Mutating a minibinder against a bacterial nicotinamidase

A tyrosine on an accessible β-strand marked this site on a bacterial nicotinamidase, with a hydrophobic helix face and several loops nearby. The binder was an 84-residue miniprotein. Every structure and every verdict on binding came from computation, and none was measured.

Target sequence: MRKALLVVDVQNDFYETGSLPVKGASQINKVINRAMRDPVYTILAGQDWHPSNHMSFAANHRKEPFTPFDNKKGIGPVLWPVHCMQGTPGAEFHPDIESNRFDYIVRKGTHPGVDSYSIFRENDGTNLGTAGLLKALGIEEIDICGLALDYCLKYTVHDALSSGFKIRVIINGTKGVEANEGDVQRTLDEFESAGVELIEK

Starting binder: DRDRRRRRRRREERFRRILERLEEELRERRRRRDRDSKEQLLEVLEVDDGNQVVLFLNPNGQIIIYNGVDDSMIEEFRELLRRR

Predicted starting complex, target first:
Amino acid sequence: MRKALLVVDVQNDFYETGSLPVKGASQINKVINRAMRDPVYTILAGQDWHPSNHMSFAANHRKEPFTPFDNKKGIGPVLWPVHCMQGTPGAEFHPDIESNRFDYIVRKGTHPGVDSYSIFRENDGTNLGTAGLLKALGIEEIDICGLALDYCLKYTVHDALSSGFKIRVIINGTKGVEANEGDVQRTLDEFESAGVELIEK
Amino acid sequence: DRDRRRRRRRREERFRRILERLEEELRERRRRRDRDSKEQLLEVLEVDDGNQVVLFLNPNGQIIIYNGVDDSMIEEFRELLRRR
């Protein structure tokens, strides 16, 4: 039975020297590469892919990054630094990730007025086709890794469960932001409560 | 409604057949290590009523799934695909 490996947002802007860094992000690369070498997997990567006029960028509002903002239409709850802008080095996959192993790449957050944390749908509910693709490939089980545990990965896990997949999270293949104390542990608790298995590779 | 269920079943069947061909093409390109130097439009896929994504094959032999095109471009892409 074929499995999928979802590799979420392993892009330069989310690493330690990027514009929206996740602490310790580089520590996940070897684990992800090891997982991708397992021939059981069909590999699907999510890629934040924002136009320069994306409304999630604080600069487009003449505001500081991390300012609260929620237009209730797909942007929010905060404004971000410019990141993962289409065609820029920041949007490219990190060079230490063996990204040549990706079979499919889902570009997300591509419309100026809508952000996308999940690789299954935009934040306004727009379907990105990911669930239909995986089902058409006969996938029933998904292992998930990437960035960030308590943001894009969390929302991807929730949407994958809603679509009927069996989910495992590769815990040593992800790092969290921990913007609020306890966010990472709360996310892990939510995963376990929802029947998501936590594994290591 | 029987008609709605039949249309959904046909879209799912077409979707499956297209993905099987794309998967085989990906395996062939990896095996050959021969790369096309530009992106190639492969398919327009309806994921919900009125909601479409476009599939491109990039120079590395990977399939890009992208919803950043408007309805007029979708129709142009469908016309191009009909000529294949």

In the starting model, the binder's third strand paired with the target strand carrying that tyrosine, Tyr104. Binder Ile63 and Ile65 made backbone hydrogen bonds with target Asp103, Ile105 and Arg107. The binder's first helix lay against target Gly132, Leu133 and Ala136, and its first two strands met the target loop at Asn127. Each mutant was made from, and compared with, the best binder so far, called the current lead.

R27K changed a first-helix arginine that had no lasting contact with the target. Note: R27K was expected to leave the complex about as stable as before. The lysine kept the charge and found no partner either, and the mutation was not retained.

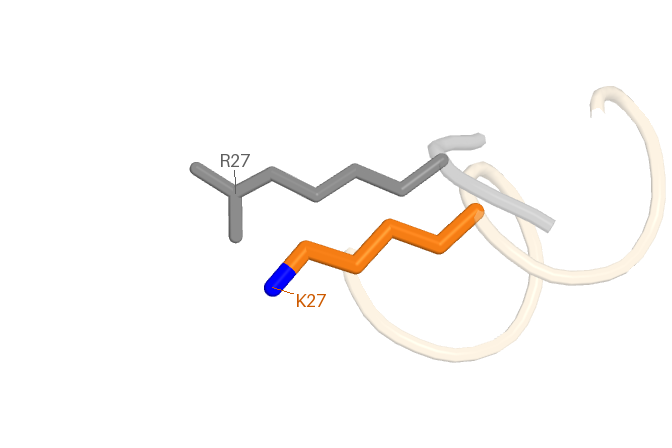
R27K, with the old side chain in gray overlaid on the new in orange; target residues, blue in other close-ups, were too distant to draw. Each close-up shows one of several predicted models, with close polar atoms joined by dashes; only those that persist from model to model count as bonds in the text.

F15Y+L19V+G68P altered the first helix and the loop after the third strand. Phe15 had rested on target Gly132, Leu133 and Ala136, Leu19 on the latter two, and Gly68 had grazed target Thr110 and His111. Summary for this mutant: a predicted improvement, and the new lead. Tyr15 lay on target Gly132, Val19 met target Ala136 and Leu137, and Pro68 had no stable contact. Binder Glu23 and Leu26 now reached target Leu137 and Tyr104, respectively, suggesting a better-seated helix, though no single mutation could be credited.

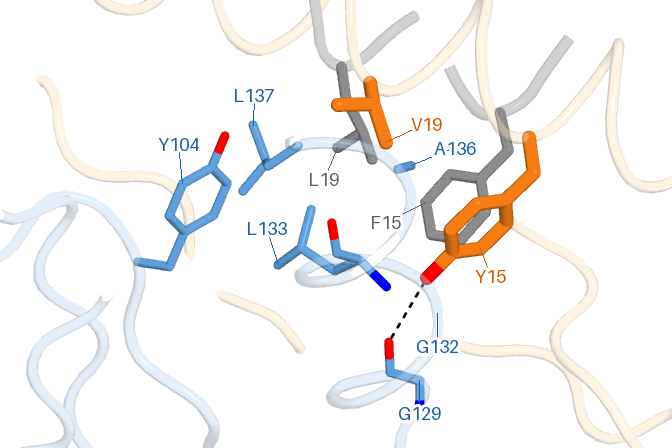
F15Y and L19V among target Tyr104, Gly132, Leu133, Ala136 and Leu137.

In R30L+D48S+I63T, helix residue Arg30 had formed a salt bridge with target Asp103, first-strand Asp48 had brushed target Asn127, and Ile63 had leaned on target Tyr104. With these mutations in place, the binder was predicted to bind far more loosely. Ser48 hydrogen-bonded to Asn127 and Thr63 kept the strand pairing and Tyr104 contact, but the salt bridge and the packing by binder Glu23 and Leu26 disappeared. A looser helix and a more polar neighbor for Tyr104 may both have contributed.

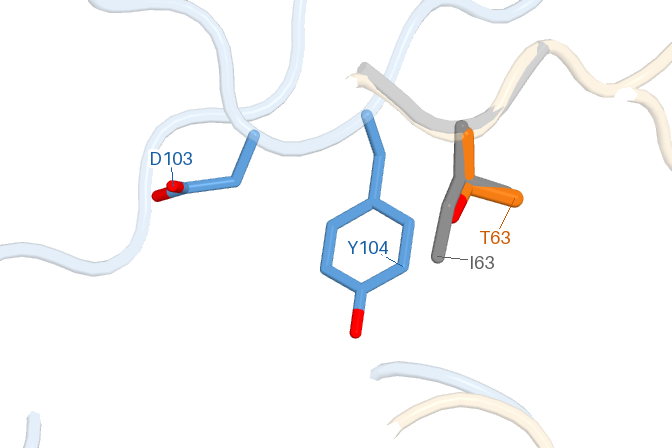
I63T beside target Asp103 and Tyr104.

Y15E+Y66W+V69T replaced Tyr15, which sat on target Gly132, third-strand Tyr66, on target Arg107 and Thr110, and loop residue Val69, on target His111. Against the current lead, its computed binding was judged worse. Thr69 held its contact, but Glu15 only skimmed the target helix and Trp66 kept only Thr110. A carboxylate was probably a poor substitute for a ring lying over glycine.

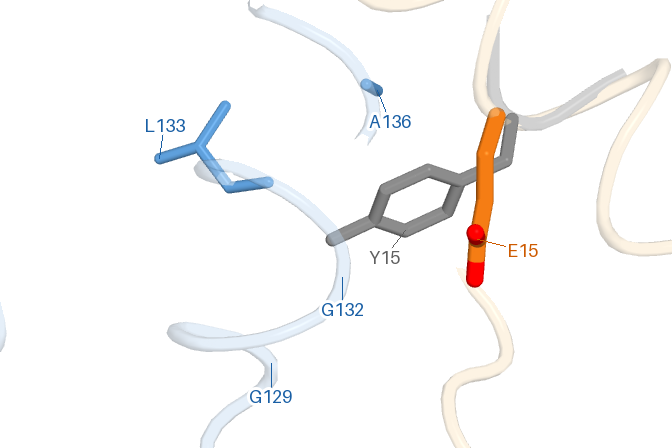
Y15E near target Gly129, Gly132, Leu133 and Ala136.

E39R reversed the charge of a binder loop glutamate that formed a salt bridge with target Arg107. I called E39R a predicted loser for binding. Arg39 made no lasting contact, and the likeliest cause was the exchange of an attractive ion pair for two like charges.

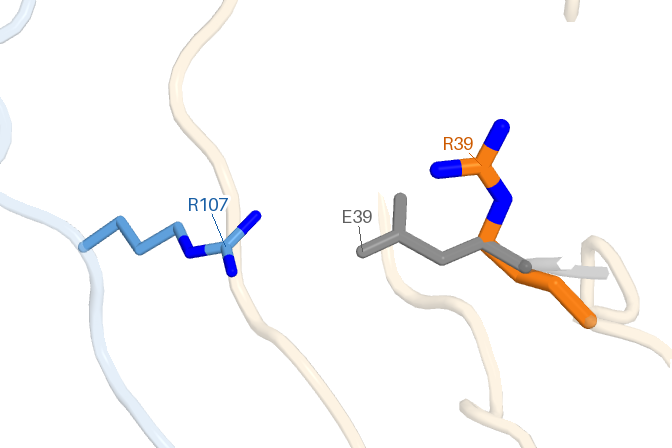
E39R with target Arg107.

Y15R+E23D+R30M changed three first-helix residues that had contacted target Gly132, Leu137 and Asp103, respectively. Modelled target engagement was reduced relative to the current lead. None of the replacements held on to the target, so lost packing and the lost salt bridge could each have mattered.

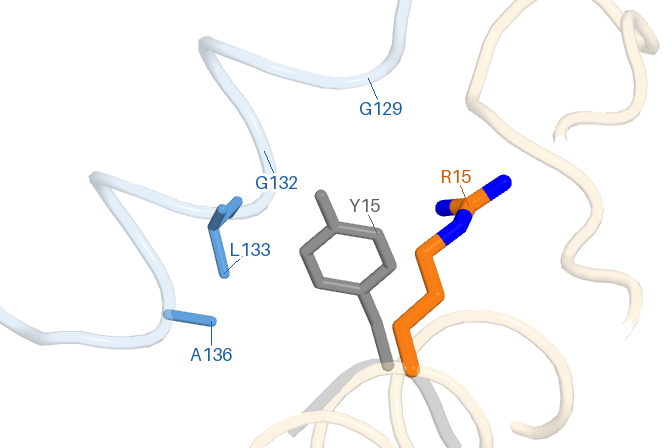
Y15R with target Gly129, Gly132, Leu133 and Ala136.

D49E lengthened a binder loop aspartate that touched target Asn127 and hydrogen-bonded to its backbone. Note: D49E was expected to leave binding essentially unchanged, and it was not kept. Glu49 let go of the target, but binder Asp48 took up a hydrogen bond to Asn127, perhaps compensating.

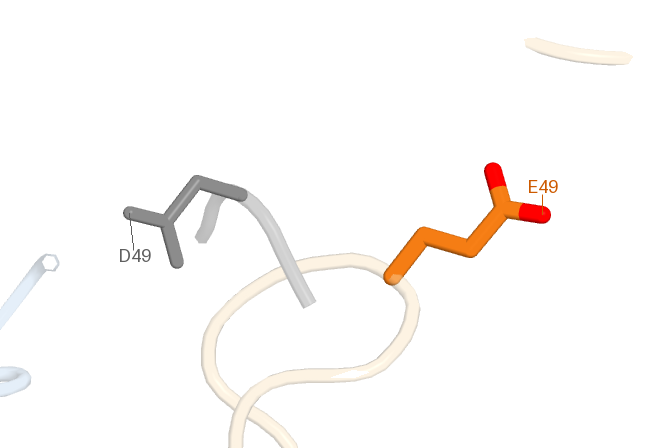
D49E, with the old binder overlaid on the new pose and no target residue close enough to draw.

R16D reversed a first-helix charge that lay just within reach of target Ala136. Summary for R16D: a neutral change in predicted binding, so the lead stood. Asp16 was equally peripheral, which suggested that charge mattered little there.

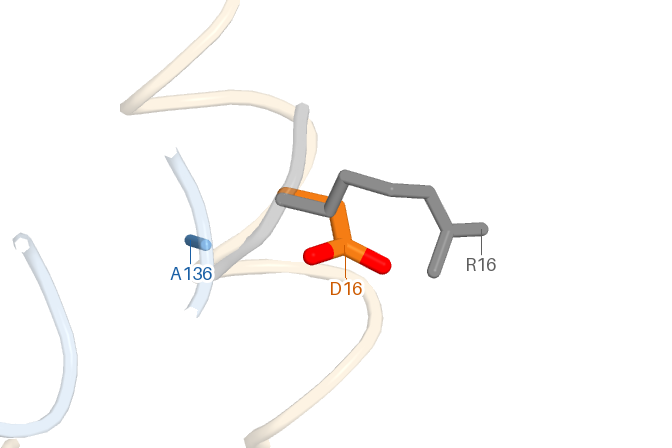
R16D near target Ala136.

N67G removed a side chain just past the third strand, where Asn67 had touched target Leu128 and made a backbone hydrogen bond to target Thr110. With N67G, the binder was predicted to bind more tightly, and this became the lead. Gly67 kept the backbone bond, while binder Tyr66 reached target Trp49 and binder Pro68 reached target Glu122. Glycine's small size and backbone freedom probably let its neighbors settle closer.

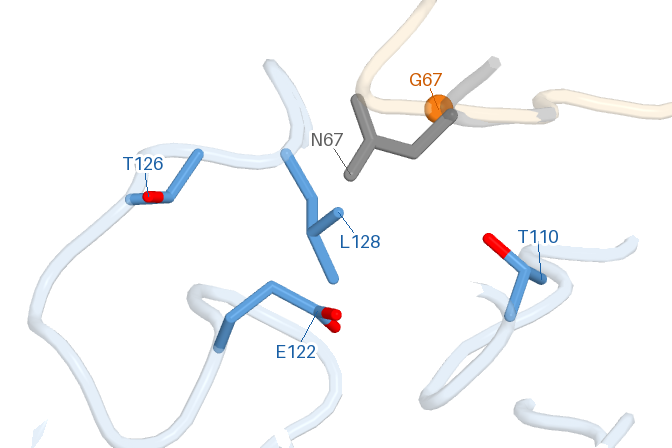
N67G among target Thr110, Glu122, Thr126 and Leu128.

In R5E+F56Q+Q62I+I64T, helix residue Arg5 had been free of the target, and second-strand Phe56 had grazed target Arg107. On the third strand, Gln62 had hydrogen-bonded to the backbone of target Ser99 and Phe102 and touched Phe102 and Ile105, while Ile64 had covered target Ile105 and Arg107. Against the current lead, computed binding was judged better, and all four mutations were carried forward.

Ile62 lay against target Phe102, Tyr104 and Ile105, Thr64 stayed on Arg107, and Glu5 and Gln56 had no stable partners. Binder Tyr15 gained a hydrogen bond to the backbone of target Gly129, and binder Glu23 one to target Tyr104, although binder Arg30 lost its salt bridge. Hydrophobic burial at position 62 was a plausible explanation, but it was not tested alone.

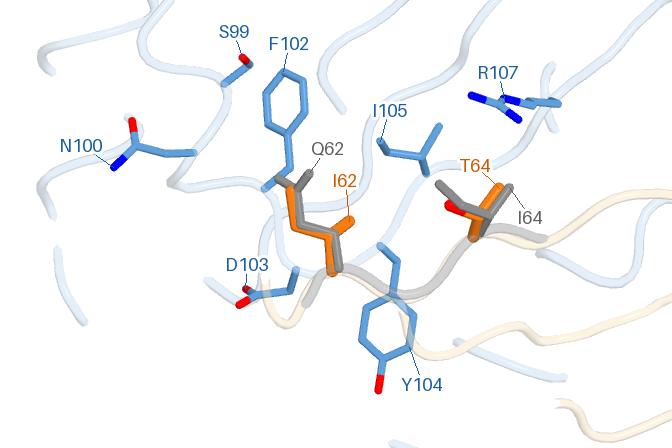
Q62I and I64T along target Ser99, Phe102, Tyr104, Ile105 and Arg107.

E23N+D48E+N51L+P68M changed four hydrogen-bonding residues. Glu23 had bonded to target Tyr104, Asp48 and second-strand Asn51 to target Asn127, and Pro68, through its backbone, to target His111 while also touching target Thr126. Modelled engagement was sharply reduced relative to the current lead. Glu48 kept its bond, Leu51 met Thr126, and Met68 spread over target His111, Val114, Glu122 and Thr126. That added packing apparently could not replace the hydrogen bonds lost at binder positions 23, 51 and 68.

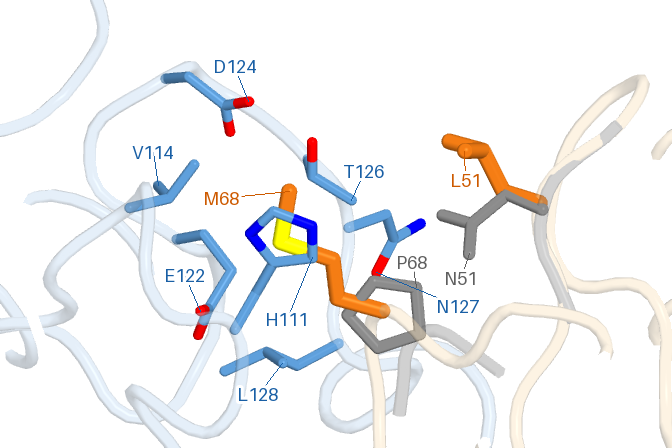
P68M and N51L with target His111, Val114, Glu122, Thr126 and Asn127.

E23S+V47F+I62V involved Glu23, bonded to target Tyr104, first-strand Val47, against target Asn127 and Gly129, and Ile62, on target Phe102, Tyr104 and Ile105. Note: this mutant was expected to weaken the complex greatly. Ser23 preserved the hydrogen bond, but Val62 lost Phe102, Phe47 lost Gly129, and binder Asp48 left Asn127. Too little bulk at 62, too much at 47, or both could have been responsible.

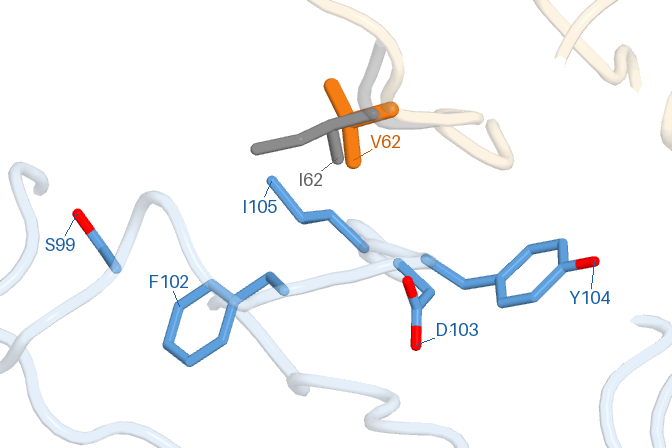
I62V beside target Phe102, Asp103, Tyr104 and Ile105.

In V19T+V53I+T64S+I65M, Val19 had touched target Ala136 and Leu137, and second-strand Val53 had brushed target Leu128. Thr64 had rested on target Arg107, and Ile65 on target Val106 and Leu133. Once mutated, the binder was predicted to hold the target much more loosely. Met65 kept its pairing and partners, Thr19 touched Leu133 and Leu137, and Ile53 stayed marginal, while Ser64 lost Arg107. Removing two β-branched residues may have destabilized the pairing strand, and Thr19 brought a hydroxyl to a nonpolar patch.

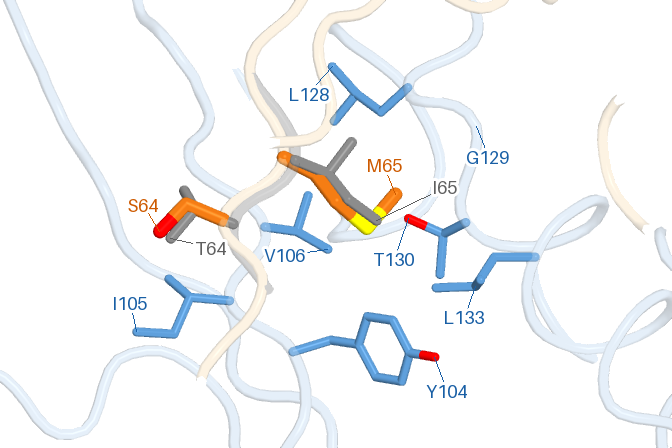
I65M and T64S near target Ile105, Val106, Leu128 and Leu133.

R16I+V19A+I65V+G67L changed Arg16, at the fringe of target Ala136, and Val19, on target Ala136 and Leu137. Ile65 had contacted target Val106 and Leu133, and Gly67 had skimmed target Arg107, Thr110 and Leu128. Its computed binding was judged far worse than the current lead's. Ile16 reached Ala136 and Leu67 met target Glu122, Thr126 and Leu128, but Ala19 lost contact and Val65 lost Leu133. Binder Tyr66 also left Arg107 and Thr110, possibly displaced by the leucine next to it.

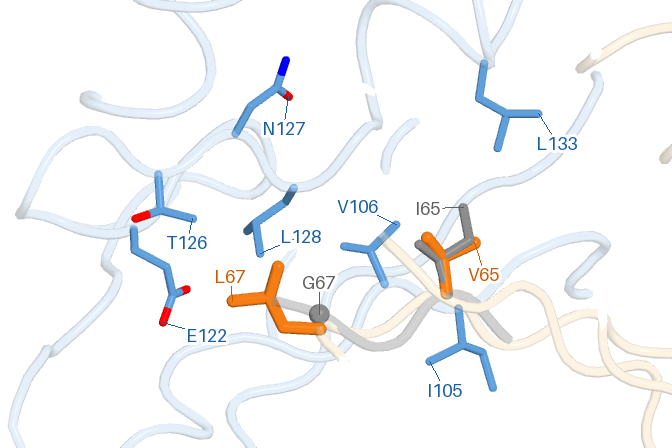
I65V and G67L with target Val106, Glu122, Thr126, Leu128 and Leu133.

R16D+N51I+I65L replaced the peripheral Arg16, Asn51 with its bond to the backbone of target Asn127, and the strand-paired Ile65 on target Val106 and Leu133. I called it a heavy loser for predicted binding. No reliable bound structure emerged, so contacts could not explain the result. Because R16D had been neutral in an earlier lead, suspicion fell on the other two mutations.

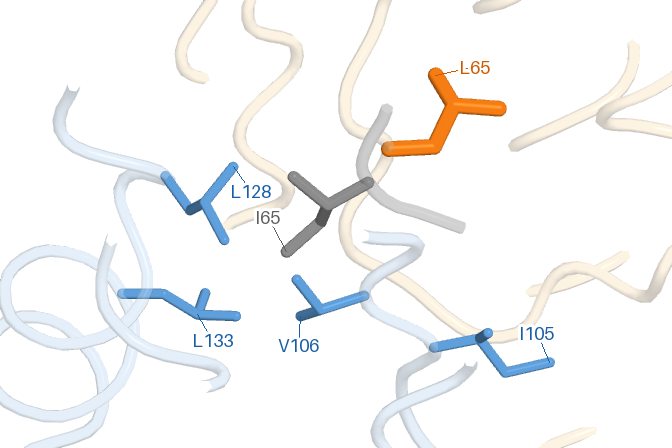
I65L with target Ile105, Val106, Leu128 and Leu133.

In Y15S+V19M+V47Y+T64L, Tyr15 had spanned target Gly129, Gly132 and Leu133, and Val19 had met target Ala136 and Leu137. Val47 had lain on target Asn127 and Gly129, and Thr64 on target Arg107. Modelled engagement fell far below that of the current lead. Met19 and Leu64 broadened their packing and Tyr47 bonded to the Gly129 backbone, but Ser15 had no lasting contact, and binder Asp48 and Asn51 lost their bonds to Asn127. Those losses presumably outweighed the gains.

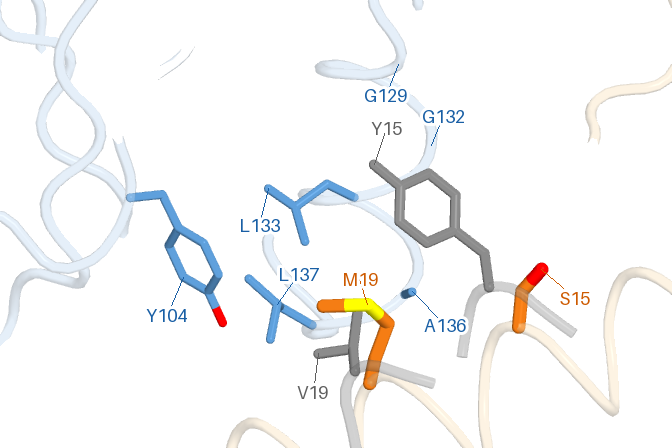
V19M and Y15S among target Tyr104, Gly129, Gly132, Leu133, Ala136 and Leu137.

R11F replaced a first-helix arginine that had no regular partner on the target. Note: R11F was expected to weaken the complex severely. Phe11 had no partner either. Elsewhere, binder Asn51, Ile65 and Tyr66 lost interactions with target Asn127, Leu133 and Thr110, respectively, while Tyr66 gained a hydrogen bond to target Arg107. The effect seemed indirect, and the contacts did not reveal its cause.

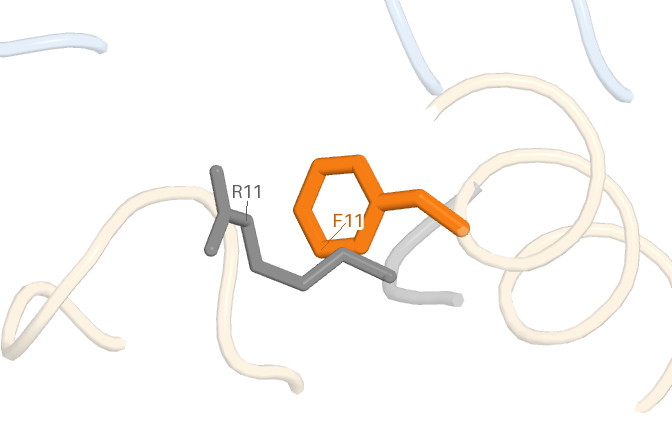
R11F, with no target residue close enough to draw.

V47T+I63V+Y66L changed Val47, on target Asn127 and Gly129, Ile63, on target Tyr104, and Tyr66, on target Trp49, Arg107 and Thr110. Summary for this mutant: a large predicted setback. Val63 kept its pairing and packing, but Thr47 lost Gly129, Leu66 only grazed Arg107, and binder Asn51 lost its bond to Asn127. The missing aromatic ring was a likely contributor, though not an isolated one.

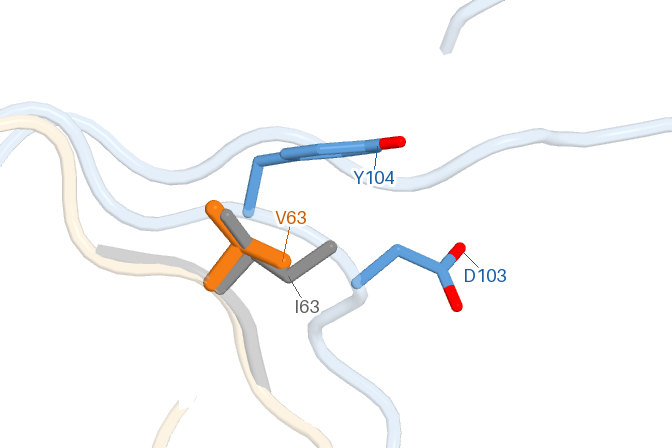
I63V against target Asp103 and Tyr104.

The best design overall was R5E+F15Y+L19V+F56Q+Q62I+I64T+N67G+G68P. It was predicted to bind far better than the starting binder, and its interface was modelled with confidence.

Final binder: DRDRERRRRRREERYRRIVERLEEELRERRRRRDRDSKEQLLEVLEVDDGNQVVLQLNPNGIITIYGPVDDSMIEEFRELLRRR

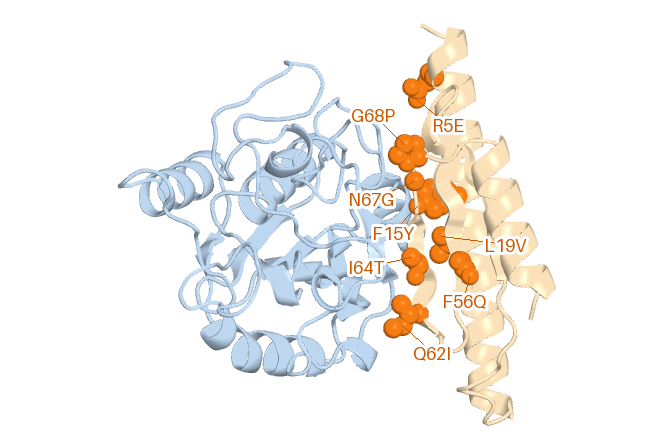
The whole final complex, with the target in pale blue, the binder in pale orange and side chains that differ from the start as orange spheres.

The predictions favored a binder strand paired with target Asp103 to Arg107 and rich in β-branched side chains. Isoleucines at binder positions 62, 63 and 65 together covered target Phe102, Tyr104, Ile105, Val106 and Leu133, and threonine served at 64. Tyrosine at 66 reached target Trp49, Arg107 and Thr110, followed by glycine at 67, the only mutation to bring a predicted gain by itself, and proline at 68 against target His111.

On the binder's first helix, the favored arrangement was an aromatic ring at 15 over target Gly132, a compact hydrophobic residue at 19 against target Ala136 and Leu137, and a hydrogen-bond partner at 23 for target Tyr104. The target loop around Asn127 was best matched by binder Val47 with polar residues at 48 and 51, and target Arg107 by an acidic rather than a basic residue at binder position 39.

The predictions argued against removing the binder's rings at 15 and 66, replacing its strand isoleucines, adding bulk at 47 or 67, or making 51 hydrophobic, although each of those warnings rested on combined mutations. The substitutions tried alone at 16, 27 and 49 were tolerated, but R11F showed that a position without target contacts was not necessarily safe to change.